# Notebook: a minibinder against an Actinomycetes methyltransferase

The target is a class I SAM-dependent methyltransferase from Actinomycetes, an enzyme of the family that moves methyl groups from S-adenosylmethionine onto other molecules; the chain used here may be one domain of it. All structures and binding outcomes below are computed by a model, not measured at the bench.

Target sequence: MTRPESAAEVFDALGQDYETAFRTATARRAAITDLLADLPPEAKVLDLGAGTGRPTAELLVAAGHDVTGYDVAPKMVELARTQVPAARFELGDMLELSFEPGTWDAITALFSMLQLPRTDQETMIGRLATWLKPGGLLLFATVPADVDEVDFVFMGHPIRASSFTAEALAERLRDAGLEIIREDQAEFVPDHPGAGAEPQLYLTARKPA

The binder is a 76-residue minibinder.

Starting design: MLSLEEKIDKLLEDAIKVAKEKGREDSVDFYEFEEVAKKHGLSFRNLNEIQANPKFEVEFYLGSPEGPFATIKKRQ

The predicted pose of the binder on its target:
């Protein structure tokens, strides 16, 4: 049995292939578009698990926002810097990051916490709430499931993943003091025999003013 | 009343039948897997116990072009 790979190992190996595999992620682009409509001009945005910088950081900088992205995978950071030079990308583990309370107008965390144990995801949710300005926005996306440290094969790589049901995740965001202002669930069913739906959850939450 | 292990055995036996009925060797998508699991009182909450099953080798796949799926093979 192959040991689960770290997020850095997986995404360094995948590189551009990850972006290509999810090129038609219309739900992600729609969620970012909705976030853009709610942001103040020239918002200060933190993108956790920035990957290649596309589409998230790319769309945000194209709209005039000040974007800083972090990723644990060095090759992802290199790709992001090349692809989205208008944003700032840094190598970093989100569990090790520290910002002053109220630093960010918005934080995006799109499918970037699935390899964290549930307890670390709960810790991060609390930190995100602290880092947001009053009135600031969180866009959080995940694959909703009652799954805690289960082994999967993701795009050929052994990983260990954890998630919450949609209801359980929303409860944790509310417990951190955030108000859920939008919930979008998407299912993608490829058009061929034997295809199954892939559930995706997008939650937009606001820190009270 | 069946034990958790007995429920998992029946889930996996039925999942293999679903794979064969659909003309596949050993795979079911996650929607199919979840429906079979529900019939036996199980859910994705039980995936760790399902993967630990001594009679069947179970792997879960994500990020596939065809969507998420499981493979179920009787252990040799």
């Amino acid at each position: 049995m192959t040991r689960p790979e770290s997020a850095a190992e997986v995404f360094d190996a995948l590189g551009q292939d990850y972006e290509t595999a999810f090129r038609t992620a219309t739900a992600r682009r729609a969620a970012i578009t909705d976030l853009l409509a709610d942001l103040p001009p020239e918002a200060k945005v933190l993108d956790l698990g920035a990957g290649t910088g596309r589409p998230t950081a790319e769309l945000l900088v194209a709209a005039g926002h000040d974007v800083t992205g972090y990723d644990v995978a060095p090759k992802m950071v290199e790709l992001a810097r090349t692809q989205v030079p208008a944003a700032r990308f840094e190598l970093g583990d989100m569990l090790e990051l520290s910002f002053e309370p109220g630093t960010w107008d918005a934080i995006t965390a799109l499918f970037s916490m699935l390899q964290l144990p549930r307890t670390d995801q709960e810790t991060m949710i609390g930190r995100l709430a602290t880092w947001l300005k009053p009135g600031g926005l969180l866009l959080f996306a995940t694959v909703p499931a009652d799954v805690d440290e289960v082994d999967f094969v993701f795009m050929g790589h052994p990983i260990r993943a954890s998630s919450f049901t949609a209801e359980a995740l929303a409860e944790r965001l509310r417990d951190a003091g955030l108000e859920i202002i939008r919930e979008d669930q998407a299912e993608f069913v490829p058009d061929h025999p034997g295809a199954g739906a892939e559930p995706q959850l997008y939650l937009t939450a606001r820190k009270p003013a | 009343m069946l034990s958790l292990e007995e429920k998992i055995d029946k889930l996996l036996e039925d999942a293999i039948k679903v794979a064969k009925e659909k003309g596949r060797e050993d795979s079911v998508d996650f929607y199919e897997f979840e429906e079979v699991a529900k019939k036996h009182g199980l859910s994705f909450r039980n995936l760790n116990e399902i993967q630990a099953n001594p009679k069947f080798e179970v792997e879960f796949y994500l990020g596939s072009p065809e969507g998420p799926f499981a493979t179920i093979k009787k252990r040799q």

In the starting model, the binder lies along the target's strand from Val147 to Phe154 and the loops around it. Its own first strand runs beside that one: Phe60 and Leu62 share backbone hydrogen bonds with target Val153, and Leu62 also with target Met155. Phe60 and Leu62 pack on target Phe152, as does Phe30 from helix 2, while Tyr61 packs on Val153. From helix 3, Arg45 forms a salt bridge with target Asp146, Leu47 packs on Val150, and the side chains of Asn48 and Gln51 hydrogen-bond to the backbone of Asp148 and Asp151. At the edge, the loop residues Glu66 and Pro68 rest on target His192 and on Ala197 and Glu198. This design is the first current lead.

## 1. E66D

The substitution shortens an acidic side chain in a binder loop. In the current lead, Glu66 packs on target His192.

In simulations of the complex with the target, the E66D mutant is predicted to bind about as favorably as the current lead, which stays in place. Asp66 leaves His192 and only grazes Gly194 and Gly196. Elsewhere Tyr31 gains packing on Pro199, while Asn48 loses its hydrogen bond to Asp148. The charge is kept, which may be why so little changes overall.

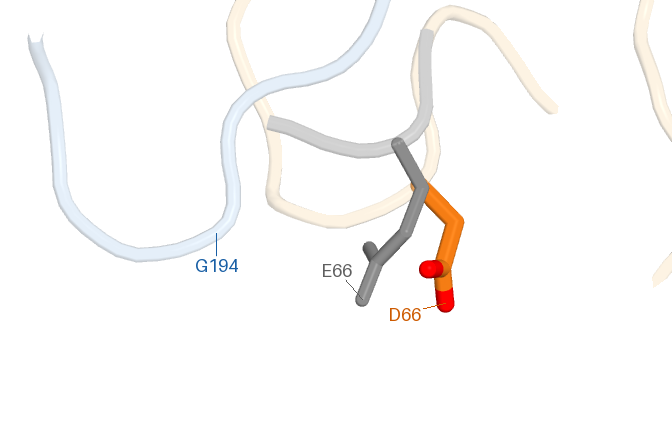
E66D with the old binder laid onto the new pose, near target Gly194; old side chain gray, new one orange, target residues blue. Each close-up shows one of several predicted models, with close polar atoms joined by dashes; only those that persist from model to model count as bonds in the text.

## 2. N48Y

Asn48 sits on helix 3, where its side chain hydrogen-bonds to the backbone of target Asp148. The substitution puts a large aromatic ring there.

Engagement of the target by the N48Y mutant is predicted to wane, and the lead is unchanged. The model cannot place this mutant reliably, so no new contacts can be read. Tyrosine is much bulkier than asparagine and lacks its amide, which probably costs the small polar contact.

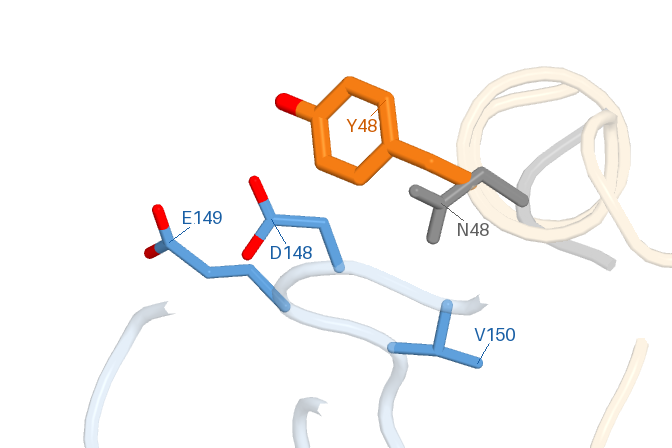
N48Y beside target Asp148, Glu149 and Val150.

## 3. D29S and L62M

Two substitutions arrive together. Asp29, in a loop, lightly touches target Gly196. Leu62, on strand 1, packs on target Phe152 and shares backbone hydrogen bonds with Val153 and Met155.

The D29S, L62M mutant is flagged as probably looser than the current lead, which is kept. Again the predicted pose is too uncertain to show where the new residues go. One change removes a charge and the other swaps a compact nonpolar side chain for a more flexible one, but the pair cannot be separated.

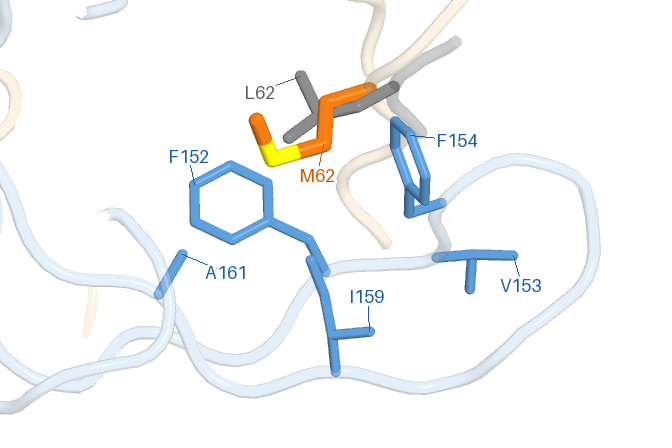
L62M beside target Phe152, Val153, Phe154, Ile159 and Ala161.

## 4. G63I

Gly63 follows strand 1 in a loop and makes slight contact with target Phe154 and Met155. The substitution gives this bare position a branched, nonpolar side chain.

In simulations of the complex, the G63I mutant is predicted to bind less favorably than the current lead, so Gly63 remains. No trustworthy placement emerges for Ile63. A likely reason is size: glycine has no side chain, and isoleucine needs room the loop may not have.

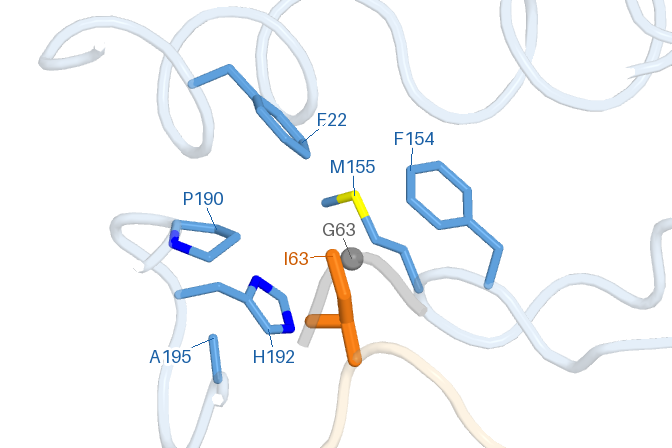
G63I beside target Phe22, Phe154, Met155, Pro190, His192 and Ala195.

## 5. L47I

Leu47, on helix 3, packs on target Val150. The substitution keeps the side chain nonpolar and the same size but moves its branch point closer to the backbone.

Engagement of the target by the L47I mutant is predicted to wane by a large margin, and Leu47 stays. The model gives no dependable pose for Ile47. Since size and polarity match, the difference in shape is the likeliest cause.

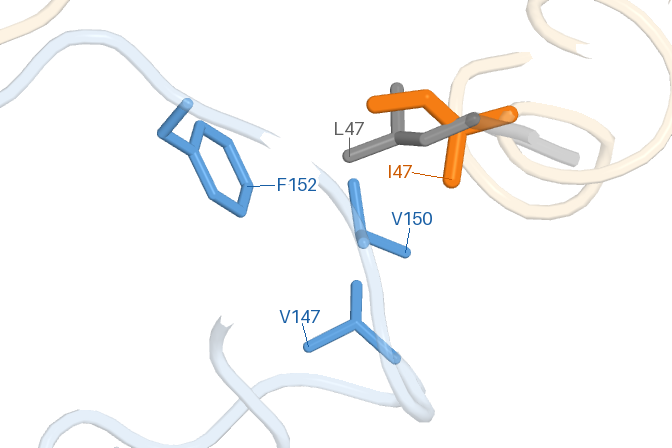
L47I beside target Val147, Val150 and Phe152.

## 6. D29E and P68G

Asp29 lightly touches target Gly196, and Pro68 packs on target Ala197 and Glu198. Both are binder loop residues; one substitution lengthens an acid, the other strips a side chain away.

The D29E, P68G mutant is probably looser than the current lead, according to the prediction, and is set aside. Neither Glu29 nor Gly68 holds a lasting contact with the target. Glycine has no side chain with which to replace proline's packing, though the share owed to each change is unknown.

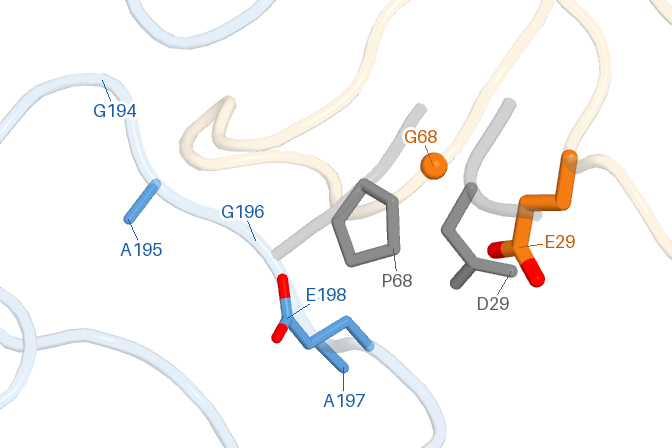
P68G and D29E beside target Gly194, Ala195, Gly196, Ala197 and Glu198.

## 7. A37L

Ala37 is on helix 2 and has no lasting contact with the target. The substitution makes it a larger nonpolar residue.

In simulations of the complex, the A37L mutant is predicted to bind far more favorably than the current lead. It is carried forward, so the lead now has Leu37. Leu37 does not touch the target either. The gains lie elsewhere: Tyr31 packs on Ala197 and Pro199, and the side chain of Asn48 hydrogen-bonds to the backbone of Glu149. Greater nonpolar bulk may steady the binder itself, but the contacts do not prove it.

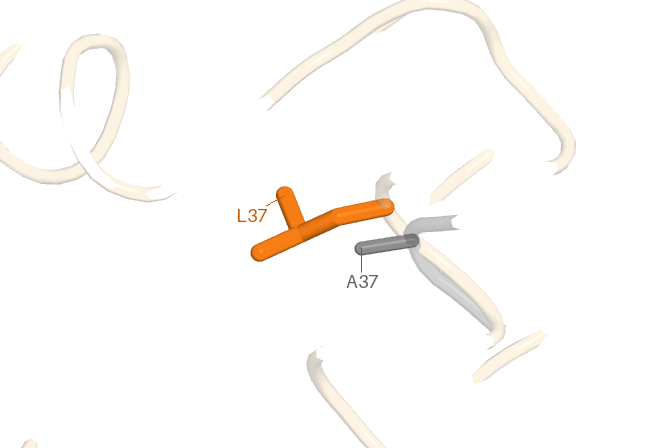
A37L on the binder, with no target residue close enough to be drawn.

## 8. F30M

In the new lead, Phe30 on helix 2 packs on target Ala145 and Pro199. The substitution trades its ring for a flexible, nonpolar chain.

Engagement of the target by the F30M mutant is predicted to wane, and Phe30 is kept. The binder shifts in the model and Met30 has no lasting contact. Tyr31 loses its packing on Pro199, and Asn48 its hydrogen bond to Glu149. Methionine lacks the flat aromatic face that probably suits this nonpolar patch.

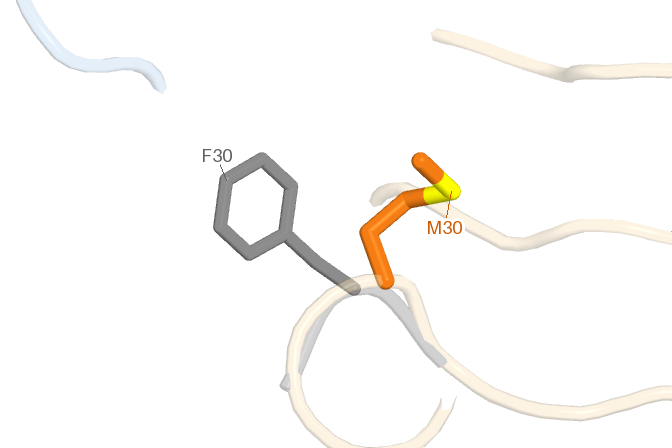
F30M with the old binder laid onto the new pose, with no target residue close enough to be drawn.

## 9. F60Y

Phe60, on strand 1, packs on target Phe152 and shares a backbone hydrogen bond with Val153. The substitution keeps the ring and adds a hydroxyl.

The F60Y mutant is flagged as probably tighter than the current lead. It becomes the lead, now with Leu37 and Tyr60. Tyr60 keeps both contacts and also packs on target Val150, while Gln51 gives up its hydrogen bond to Asp151. The ring with a polar tip seems to suit this site better than the ring alone.

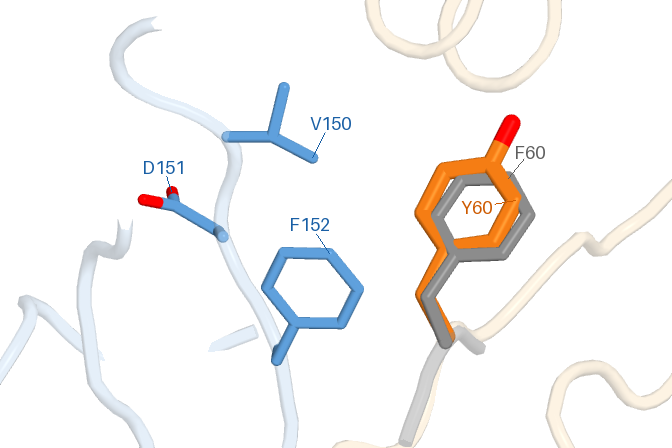
F60Y beside target Val150, Asp151 and Phe152.

## 10. F30D

Phe30 now packs on target Ala145, Glu198 and Pro199 and shares a backbone hydrogen bond with Ala197. The substitution replaces its ring with a short, charged side chain.

In simulations of the complex, the F30D mutant is predicted to bind far less favorably than the current lead, which stands. Asp30 merely brushes Ala197. Tyr31 gains a hydrogen bond to Glu187 but loses its packing on Glu198 and Pro199, and Phe44 comes off Val147. A negative charge is a poor match for a largely nonpolar patch that also borders the acidic Glu198.

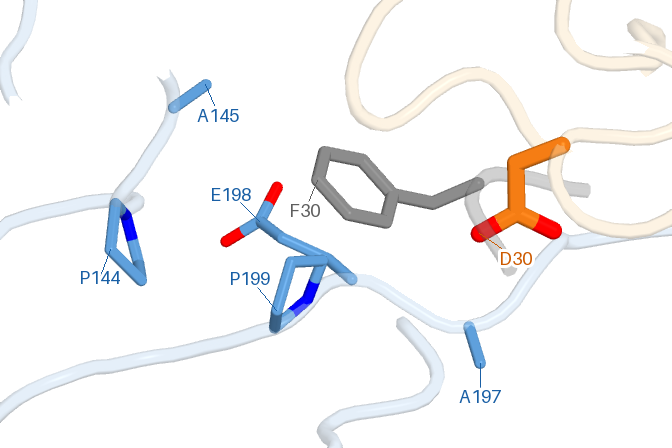
F30D beside target Pro144, Ala145, Ala197, Glu198 and Pro199.

## 11. S64D and P68A

Both residues are in binder loops with slight contacts: Ser64 with target Pro190 and Ala195, Pro68 with Gly194 and Gly196. One substitution adds a negative charge; the other leaves a small nonpolar side chain.

Engagement of the target by the S64D, P68A mutant is predicted to intensify. Both changes are carried forward, joining Leu37 and Tyr60. Yet Asp64 only skims Pro190, and Ala68 has no lasting contact. The contacts do not explain the gain, nor show which change brings it.

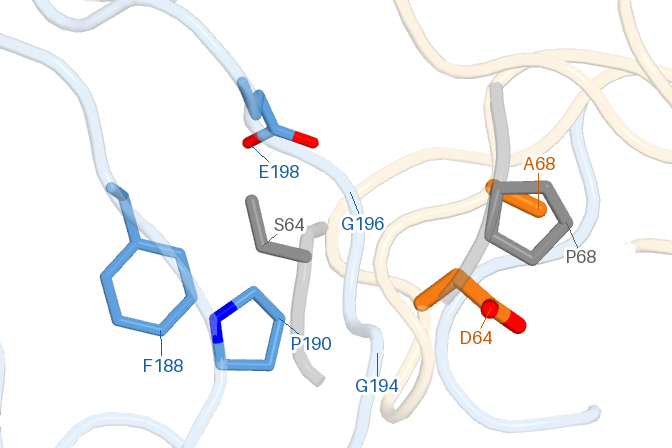
S64D and P68A beside target Phe188, Pro190, Gly194, Gly196 and Glu198.

## 12. F30V

Phe30 packs on target Ala145 and Pro199. This substitution keeps the position nonpolar but makes it much smaller and removes the ring.

The F30V mutant is probably much looser than the current lead, by prediction, and is dropped. The binder shifts, leaving Val30 just touching Pro193. Tyr31 loses Pro199, Arg45 its salt bridge with Asp146, and Glu59 its packing on Val153. Valine is probably too small to fill the place of the ring.

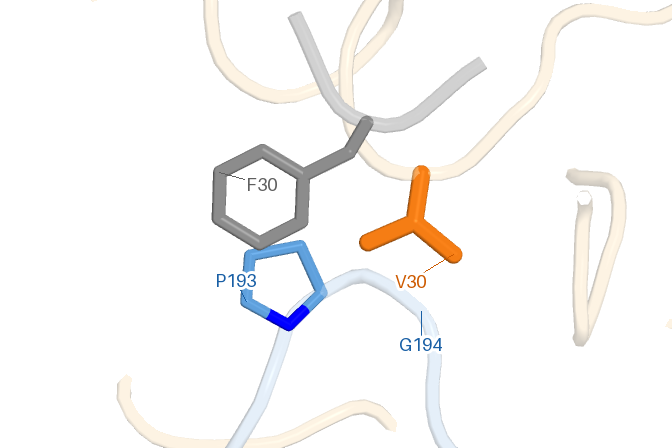
F30V with the old binder laid onto the new pose, near target Pro193 and Gly194.

## 13. F44Y

Phe44, on helix 3, lies lightly against target Ala145, Asp146 and Val147. The substitution adds a hydroxyl to its ring.

In simulations of the complex, the F44Y mutant is predicted to bind about as favorably as the current lead, which is retained. Tyr44 packs on Val147. With the ring preserved, the added polar group appears to make little difference here.

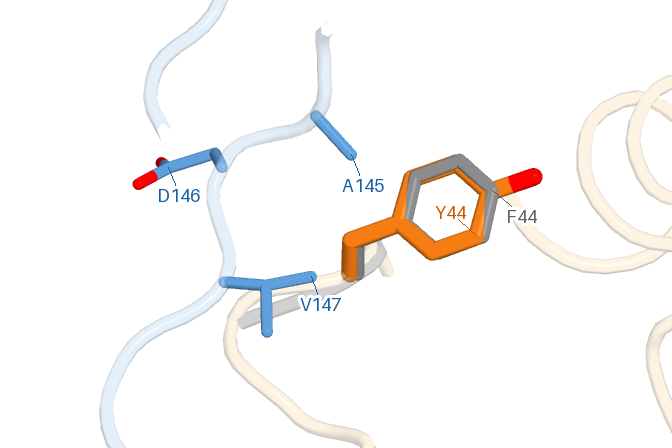
F44Y beside target Ala145, Asp146 and Val147.

## 14. Y31M

Tyr31, on helix 2, packs on target Glu187, Ala197, Glu198 and Pro199. The substitution exchanges its ring and hydroxyl for a flexible nonpolar chain.

Engagement of the target by the Y31M mutant is predicted to wane severely, so Tyr31 stays. Met31 keeps only a faint touch on Glu187. Ala68 gains packing on Glu198, while Phe69 loses Phe152. Methionine probably cannot cover this mixed polar and nonpolar surface as the broad ring does.

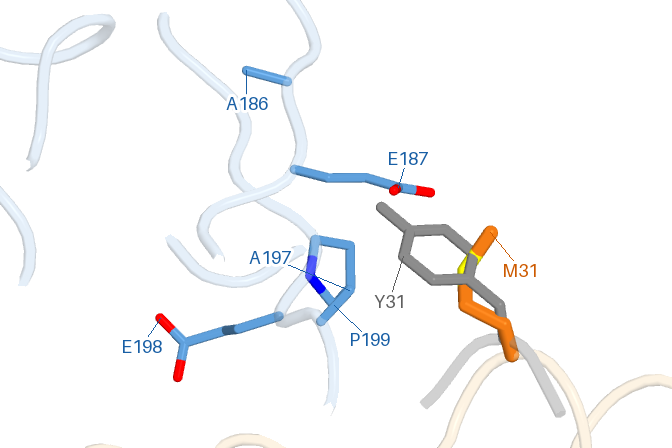
Y31M beside target Ala186, Glu187, Ala197, Glu198 and Pro199.

## 15. Y61S and G63A

Tyr61, on strand 1, packs on target Val153. Gly63, in the next loop, hydrogen-bonds through its backbone to Glu198. The substitutions shrink the first residue and add a methyl group to the second.

The Y61S, G63A mutant is flagged as probably looser than the current lead, which holds. Ser61 makes only slight contact with Phe152 and Val153. Ala63 keeps the backbone hydrogen bond and packs on Phe154, and several neighbors gain contacts. The loss of the Tyr61 ring may outweigh these, but the changes were not tested apart.

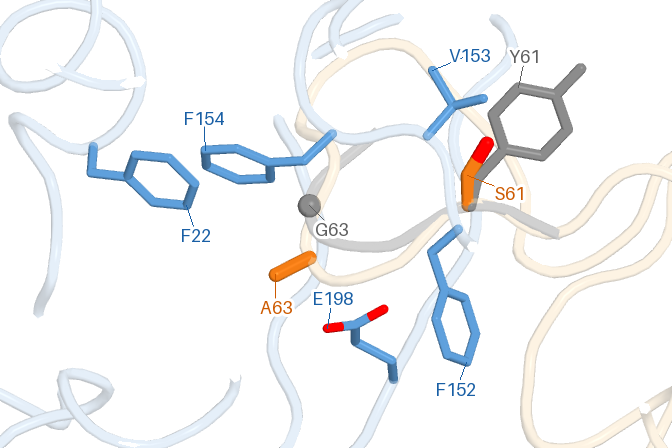
G63A and Y61S beside target Phe22, Phe152, Val153, Phe154 and Glu198.

## 16. Y60F

Tyr60 packs on target Val150 and Phe152 and shares a backbone hydrogen bond with Val153. The substitution removes only the hydroxyl, with the other lead changes in place.

In simulations of the complex, the Y60F mutant is predicted to bind far less favorably than the current lead, and Tyr60 stays. Phe60 keeps all three contacts. Gln51 regains its hydrogen bond to Asp151 and Ala68 packs on Glu198, but Phe69 comes away from Phe152. The missing hydroxyl is the only chemical difference, though the contacts do not show how it helps.

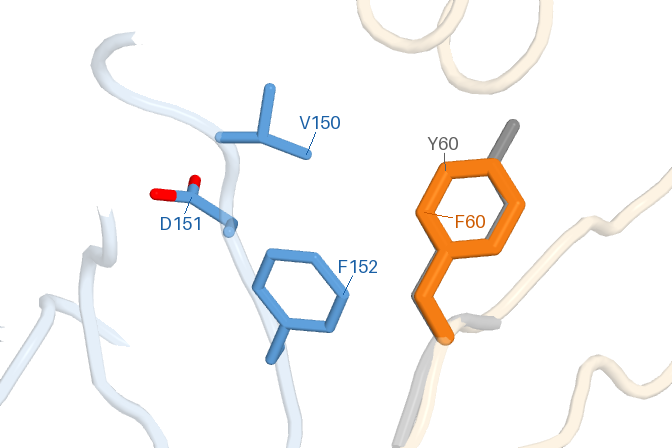
Y60F beside target Val150, Asp151 and Phe152.

## 17. Y60V

The same Tyr60, with the same contacts, is now replaced by a small, branched nonpolar residue.

Engagement of the target by the Y60V mutant is predicted to wane, and the lead is unchanged. Val60 keeps its packing on Phe152 and the backbone hydrogen bond with Val153 but loses Val150; Gln51 again bonds to Asp151. Valine lacks both ring and hydroxyl, which probably explains the narrower contact.

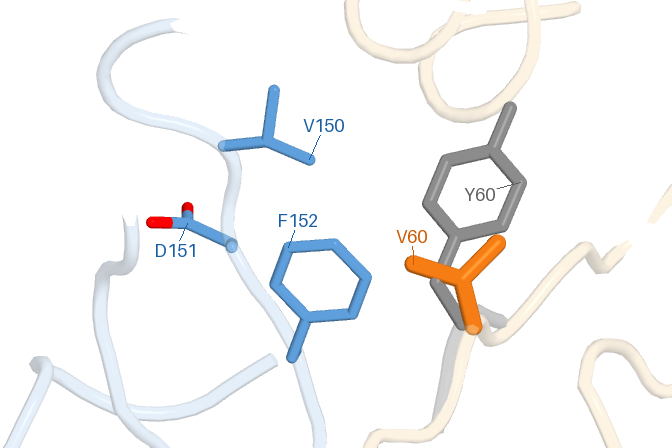
Y60V beside target Val150, Asp151 and Phe152.

## The final design

The best design by prediction is the lead from mutant 11, carrying A37L, F60Y, S64D and P68A. It is predicted to bind far more favorably than the starting design.

Final design: MLSLEEKIDKLLEDAIKVAKEKGREDSVDFYEFEEVLKKHGLSFRNLNEIQANPKFEVEYYLGDPEGAFATIKKRQ

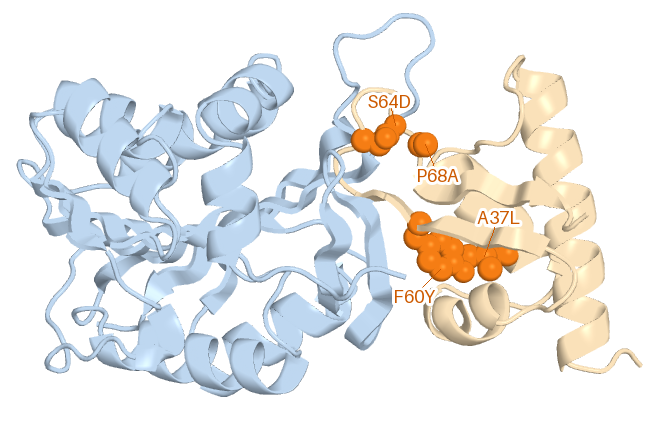
The whole final complex, target pale blue and binder pale orange, with the side chains that differ from the start as orange spheres.

## What this target wants from a binder

The predictions favor a binder strand laid beside the target strand around Val153, with side chains covering Val150 and Phe152. Position 60 does best with tyrosine: both phenylalanine and valine are predicted to be worse, and the hydroxyl is what both lack. Leu47 belongs against Val150, where even isoleucine costs a great deal.

Helix 2 should offer aromatic rings to the patch formed by Ala145, Ala197, Glu198 and Pro199. Phe30 outranks methionine, valine and aspartate, so neither flexible, small nor charged side chains serve there. Tyr31 outranks methionine by a wide margin. On helix 3, Asn48 is better left as a small polar residue that can reach the target's backbone, and Arg45, never varied, pairs its positive charge with Asp146.

Some positions are forgiving: Glu66 accepts aspartate, and Phe44 accepts tyrosine. Gly63 should not become isoleucine; alanine there was tried only alongside the loss of Tyr61, so its own effect is open. The same doubt covers changes at Asp29 and Leu62, which came only in combinations, and the joint gain from Asp64 and Ala68.

Leu37 carries a further lesson: a residue that never touches the target can still go with a large predicted gain, so positions away from the interface deserve trials too.